# Designing a minibinder against a Nitrospirota ABC transporter protein

The target is the organic solvent tolerance ABC transporter substrate-binding protein from Nitrospirota.

Target sequence: MAVVKATLSDVFAILDNSKLQESEKRRRVEKIVATRFDYREMSKRTLASHWRGLTDPEQTKFVESFKVFLSDRYAGKIGDYAGEKVEYLGERMEGDYAEIRTKLVSSKTNYPLDYRLIKKEGKWYAYDLVVDGVSLVKNYRSQFDRIIRADSYDELVRRMTNRTLAEEQKAK

Starting binder: SSSLRRLLRFIFDFHYPFLADDDDDDDEDYRFLAKAKANLDNLSEEELKAVLEAMRRMNARASFRNDYDDDQ

Folding the sequences together gives this model.
């Protein structure tokens, strides 16, 4: 709980800092997220059985590509931040797994925002975000599976790369 | 109403990045979401609620543990 709360507090302090340019907010938030989000664990869960079909180099490449893909999309949302606050509702722990329940709140906003965490080597890392009952991992798992079955793993990587390039073009 | 619309825009952008790429997909749920995304600004409050409920239903725990599948 304490590490997650501190991390979220740091992120929102950056977002609320009107003296920072948006590009600097992106840089600082991305650095924090990279230290607390386990992109390899998330990649394994989004690819599911397809993960086991990848060689070690393919797994490494996918994790890096996925990290860049998500980071660019997350960074693109920083400009949409409108001063919402996070309310901490509770936590559940089960072995090396935890769920931190929050609400995203403003005068007109009140939506559940839950984080799913895994403990590795004594530290807690996020691997999923659940927005009002809609899991990031589950949705990517479904979409990735459909693309791989309909076309190929290489086509999935190609589409992620195209989405990353499109998102970077918006940032310019 | 604009609050729910903003939430759904966020979810579409962040959770469904590939929605428009599979237009020849026969999955009725994904086709419904693709149409809703394309018309998001024109949906009524009732329609917006139906979209969110569809997303939740698609996300429902048929497996009860979304990411507890231990694919090692």

All structures and binding changes here are predicted by a computational model rather than measured.

## The binder's helices and loops

Would a variant with Y16→F, R56→P and S63→I be preferred over the starting binder, the initial parent sequence?

Prediction: No, neither binds better. F16 gives up tyrosine's hydrogen bond to target N139 but rests against V134, N139 and Q143. Proline loses the salt bridge to target D132, while binder R57 reaches that residue's backbone and I63 finds new packing. Gains may offset losses.

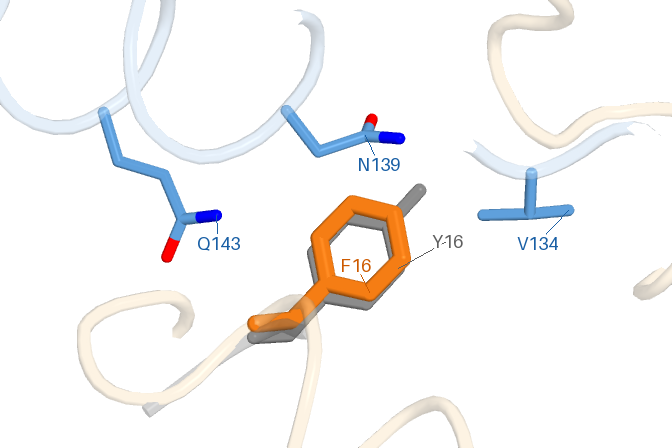
Y16→F beside target V134, N139 and Q143, with the old side chain gray, the new one orange and target residues blue. The close-ups each come from a single predicted structure, whose polar contacts are dashed; the text goes by what most predictions agree on, which may be fewer bonds.

Does combining P17→Y, L52→Y and N66→Y make binding tighter or looser?

Prediction: Looser, with no reliable bound arrangement. Binder P17 normally nestles against target F69, R73 and Y140. Tyrosine may crowd that site, though any of these swaps could be responsible.

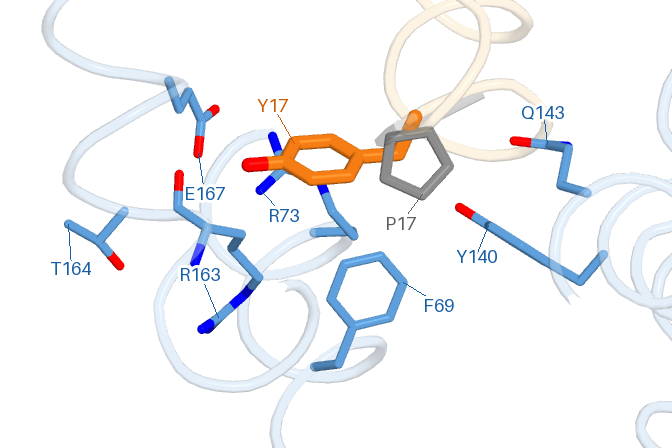
P17→Y near target F69, R73, Y140 and R163.

True or false: F10→P weakens binding.

Prediction: True, and the model cannot place the binder with confidence. Binder F10 lies against target K77 and V131. Proline removes that aromatic surface and probably disrupts the first helix.

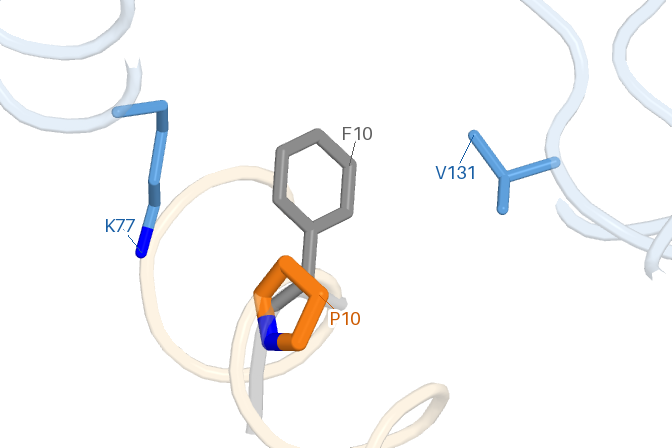
F10→P beside target K77 and V131.

Does Y30→T hurt binding?

Prediction: No, it is essentially unchanged. Binder Y30 leans on target Q143 and R146, whereas threonine only grazes R146. Salt bridges from binder D22 and D25 also disappear, suggesting that this edge has some slack.

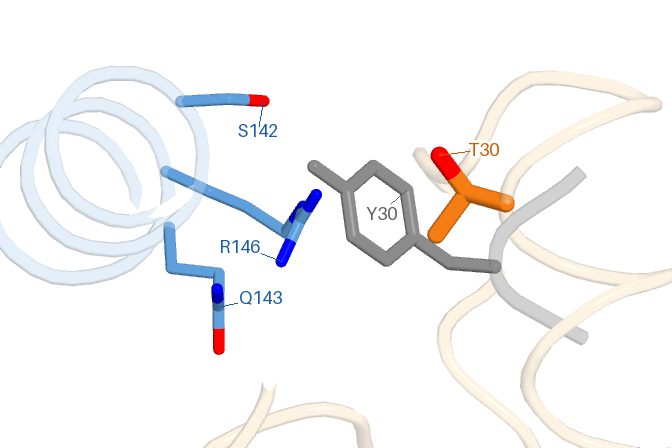
Y30→T beside target S142, Q143 and R146.

Is binding lower or higher after N66→H and D71→P?

Prediction: Essentially the same. Position 66 trades a backbone hydrogen bond to target R141 for contact with Y97, and position 71 lets go of target A48 and S49. These tail contacts seem dispensable, and the starting binder remains the parent sequence.

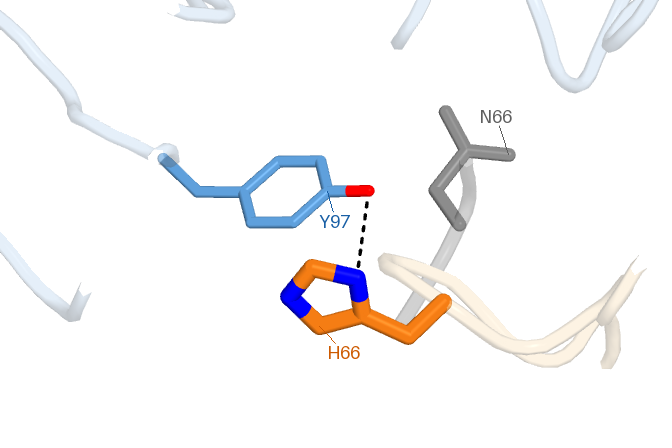
N66→H near target Y97, with the old binder overlaid on the new pose.

## Around target K138 and N139

Would a variant with Y16→L and A62→Y be preferred over the parent sequence?

Prediction: Yes, it binds better, and both swaps are kept. Leucine forgoes the hydrogen bond to target N139 but fits against N139 and Q143. Where alanine made no lasting contact, Y62 reaches target R116, S135 and K138 and hydrogen-bonds to D128. Either swap could supply the gain.

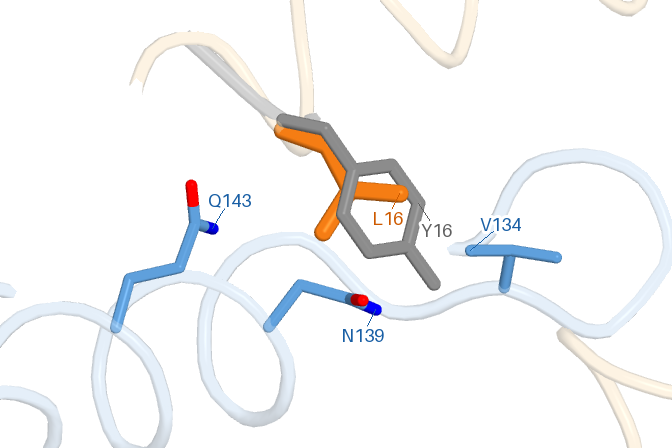
Y16→L beside target V134, N139 and Q143.

Does N59→D make the binder hold more tightly or more loosely?

Prediction: More tightly, so D59 joins the parent sequence. Asparagine hydrogen-bonds to target S135 and N139. Aspartate instead lies against K138 and R141, forming a salt bridge with the latter. Its negative charge plausibly suits this basic patch.

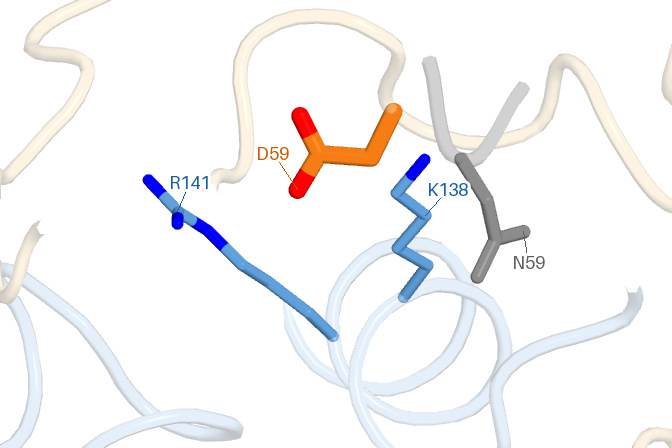
N59→D beside target K138 and R141, with the old binder overlaid on the new pose.

True or false: M55→G with D69→E weakens binding.

Prediction: True. Glycine retains the backbone hydrogen bond to target N139 but loses methionine's packing against V134, and it may loosen the third helix. Position 69 has no stable contact either way, making glycine the likelier cause.

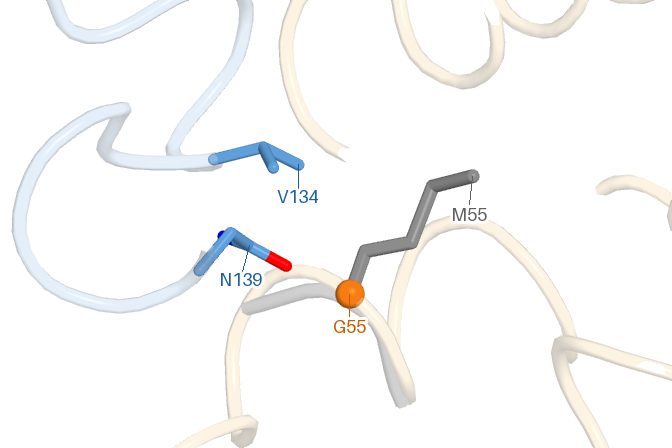
M55→G beside target V134 and N139.

Do A20→E, K35→E and F64→Y together hurt binding?

Prediction: No, they help, and all are carried forward. None of the new residues holds a lasting contact, and position 64 loses its contacts with target R45 and R116. Added negative charge might suit the target's basic surface, but the contacts do not explain the gain.

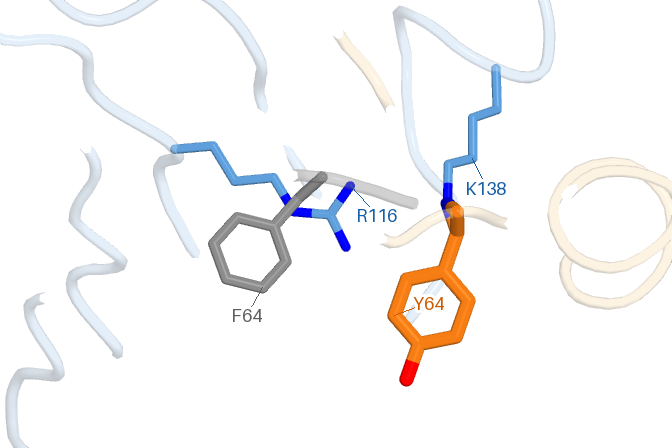
F64→Y near target R116 and K138, with the old binder overlaid on the new pose.

Is binding lower or higher after L16→F?

Prediction: Lower. Both side chains touch target N139 and Q143, so the contacts offer no clear reason. Phenylalanine appeared tolerable earlier, but it replaced tyrosine then, alongside other swaps. Leucine may simply fit this space better.

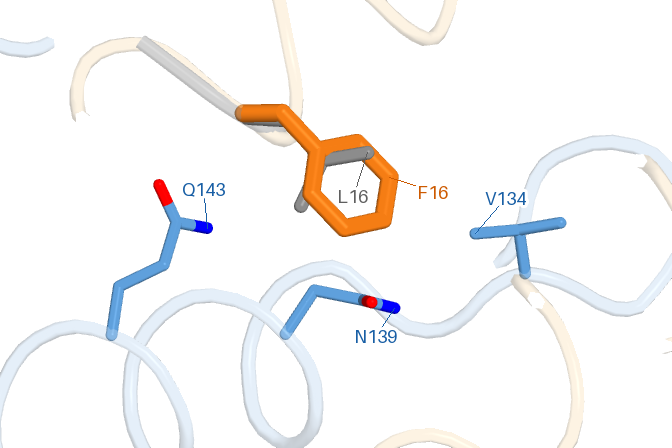
L16→F beside target V134, N139 and Q143.

## Target R146 and the surrounding interface

Would a variant with S3→P and D22→Y be preferred?

Prediction: No, the parent sequence binds better. Proline loses serine's hydrogen bond to the backbone of target K108. Tyrosine makes fuller contact with target R146 than aspartate does, but removes a negative charge near it. Either change could be costly.

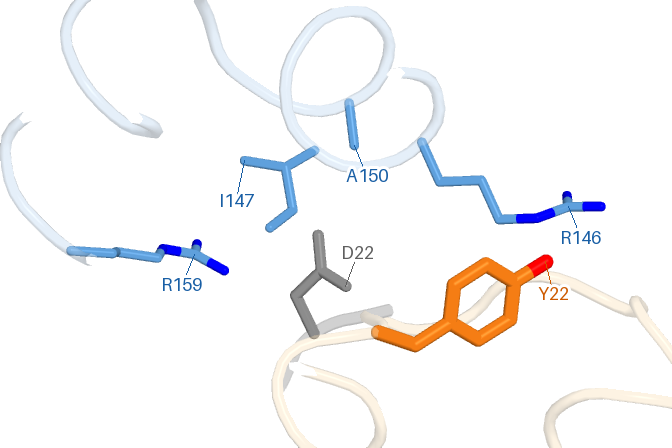
D22→Y near target R146, I147, A150 and R159.

Do D22→Y, D25→S and D67→G tighten or loosen binding?

Prediction: They loosen it. Y22 now spreads across target R146, I147, A150 and R159, hydrogen-bonding to D151 and R159. However, S25 loses the salt bridge to R146, and position 67 remains unengaged. The lost acidic charge may outweigh the added packing.

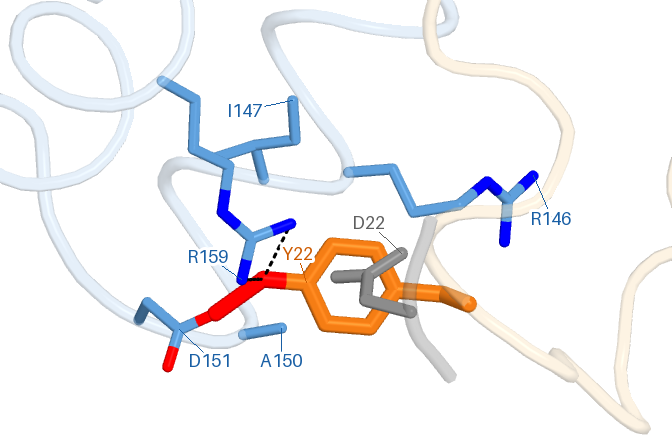
D22→Y among target R146, I147, A150, D151 and R159.

True or false: R56→Y with D67→Y weakens binding.

Prediction: True, by a wide margin. Y56 preserves arginine's packing and its hydrogen bond to the backbone of target D132, but not the salt bridge. Y67 finds no steady partner, and binder Y30 loses its hold on target Q143. The earlier variant containing R56→P lost the same bridge without an overall penalty, so that loss may be only part of the explanation.

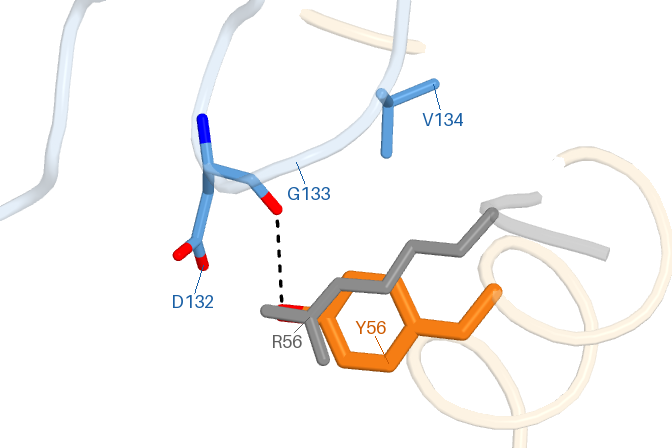
R56→Y beside target D132, G133 and V134.

Do L7→F and L16→R hurt binding?

Prediction: Yes, severely, leaving no dependable model of the complex. Binder L7 normally sits against target Y111 and D132, and L16 against N139 and Q143. Extra bulk at 7 or positive charge at 16 could spoil the fit.

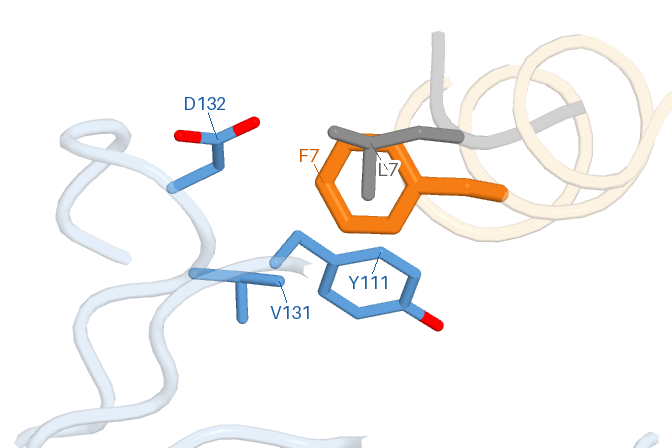
L7→F near target Y111, V131 and D132.

Is binding lower or higher after S3→P, Y30→E and D67→G?

Prediction: Lower. E30 gains a salt bridge to target R146 but gives up tyrosine's hydrogen bonds to S142 and Q143. P3 again loses its bond to target K108, while position 67 stays out of contact. Because Y30→T was tolerated in the starting binder, position 30 cannot safely take the blame.

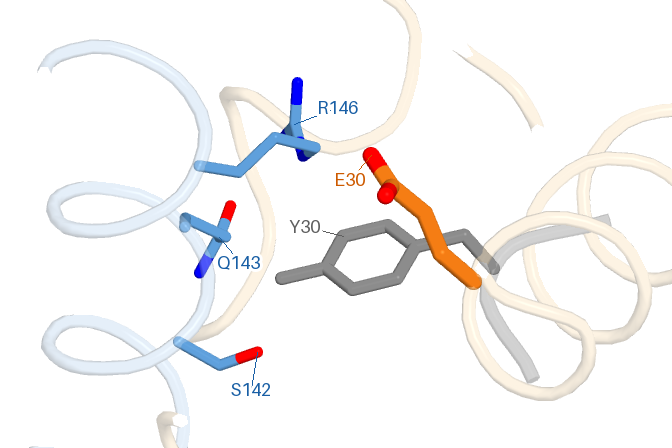
Y30→E beside target S142, Q143 and R146.

Would a variant with F18→Y and D22→Q be preferred?

Prediction: No, the parent sequence binds better. Binder F18 occupies a largely hydrophobic pocket that includes target F69, Y140, F144, I147 and M160. Tyrosine keeps most of this packing but loses M160, perhaps because its hydroxyl fits poorly. Q22 touches target R146 but lacks aspartate's charge, which may also matter.

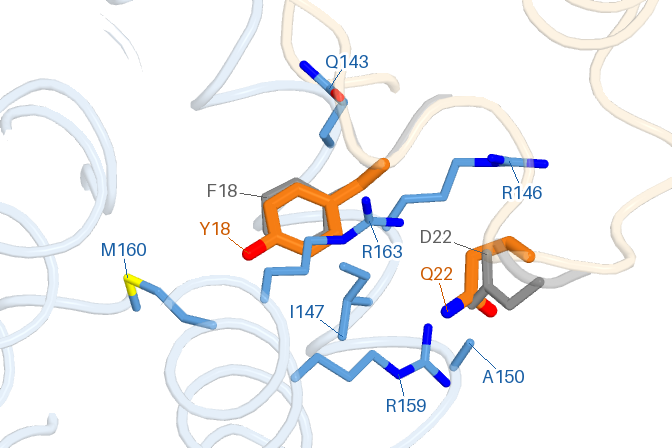
F18→Y and D22→Q near target Q143, R146, I147, R159 and M160.

Does D25→W make binding tighter or looser?

Prediction: Looser. Tryptophan replaces the salt bridge to target R146 with packing against S142, Q143 and R146. The binder shifts, and its R6 and Y30 lose hydrogen bonds to the target backbone. Since the bridge vanished harmlessly with Y30→T, this displacement may be the larger problem.

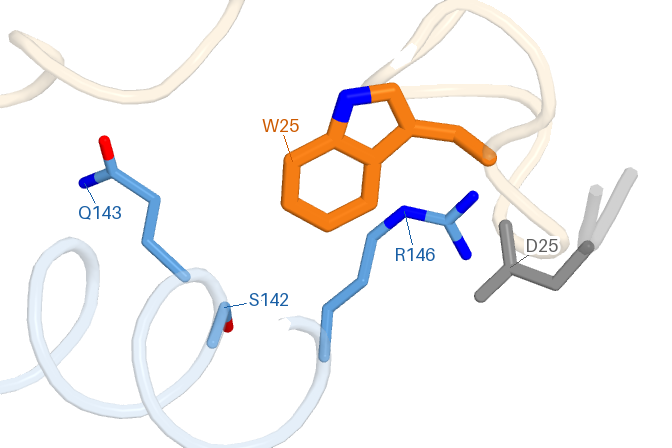
D25→W beside target S142, Q143 and R146, with the old binder overlaid on the new pose.

## The whole interface

The best design carries Y16→L, A20→E, K35→E, N59→D, A62→Y and F64→Y. It is predicted to bind far better than the starting binder, with a confidently modelled interface.

Final binder: SSSLRRLLRFIFDFHLPFLEDDDDDDDEDYRFLAEAKANLDNLSEEELKAVLEAMRRMDARYSYRNDYDDDQ

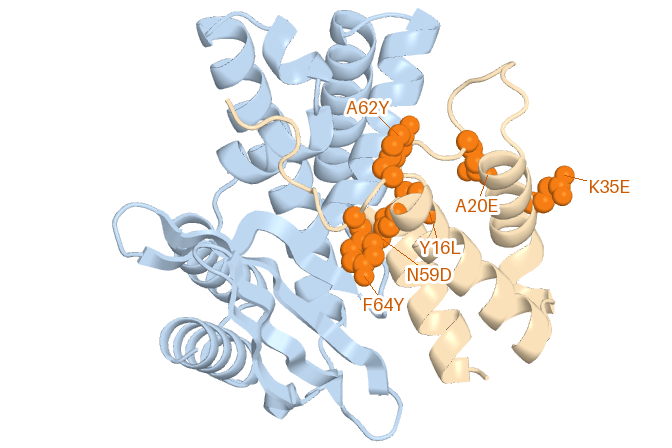
The final complex, with the target pale blue, the binder pale orange and side chains that differ from the start as orange spheres.

The predictions favor a largely hydrophobic core. Binder L7, F10, I11, F14 and H15 line the target surface around Y74, K77, Y111, V131, V134 and L136, while P17 and F18 occupy the site around F69 and Y140. Several of these were never varied, so their importance is inferred from contacts. Leucine is favored over phenylalanine at binder position 16, and M55 and R56 are worth keeping beside target V134 and D132.

Around this core, the predictions favor acidic binder residues facing basic target ones: D13 by R73 and K77, D21 by R159 and R163, D25 by R146, and D59 by K138. N59→D is the only gain isolated to a single swap, although its bridge to R141 is absent from the final model.

The predictions argue against proline in the first helix, bulkier residues in the core, and trading the loop's aspartates for aromatics, even when that adds contacts. Much of this evidence comes from combined swaps, so it guides a design without settling each position.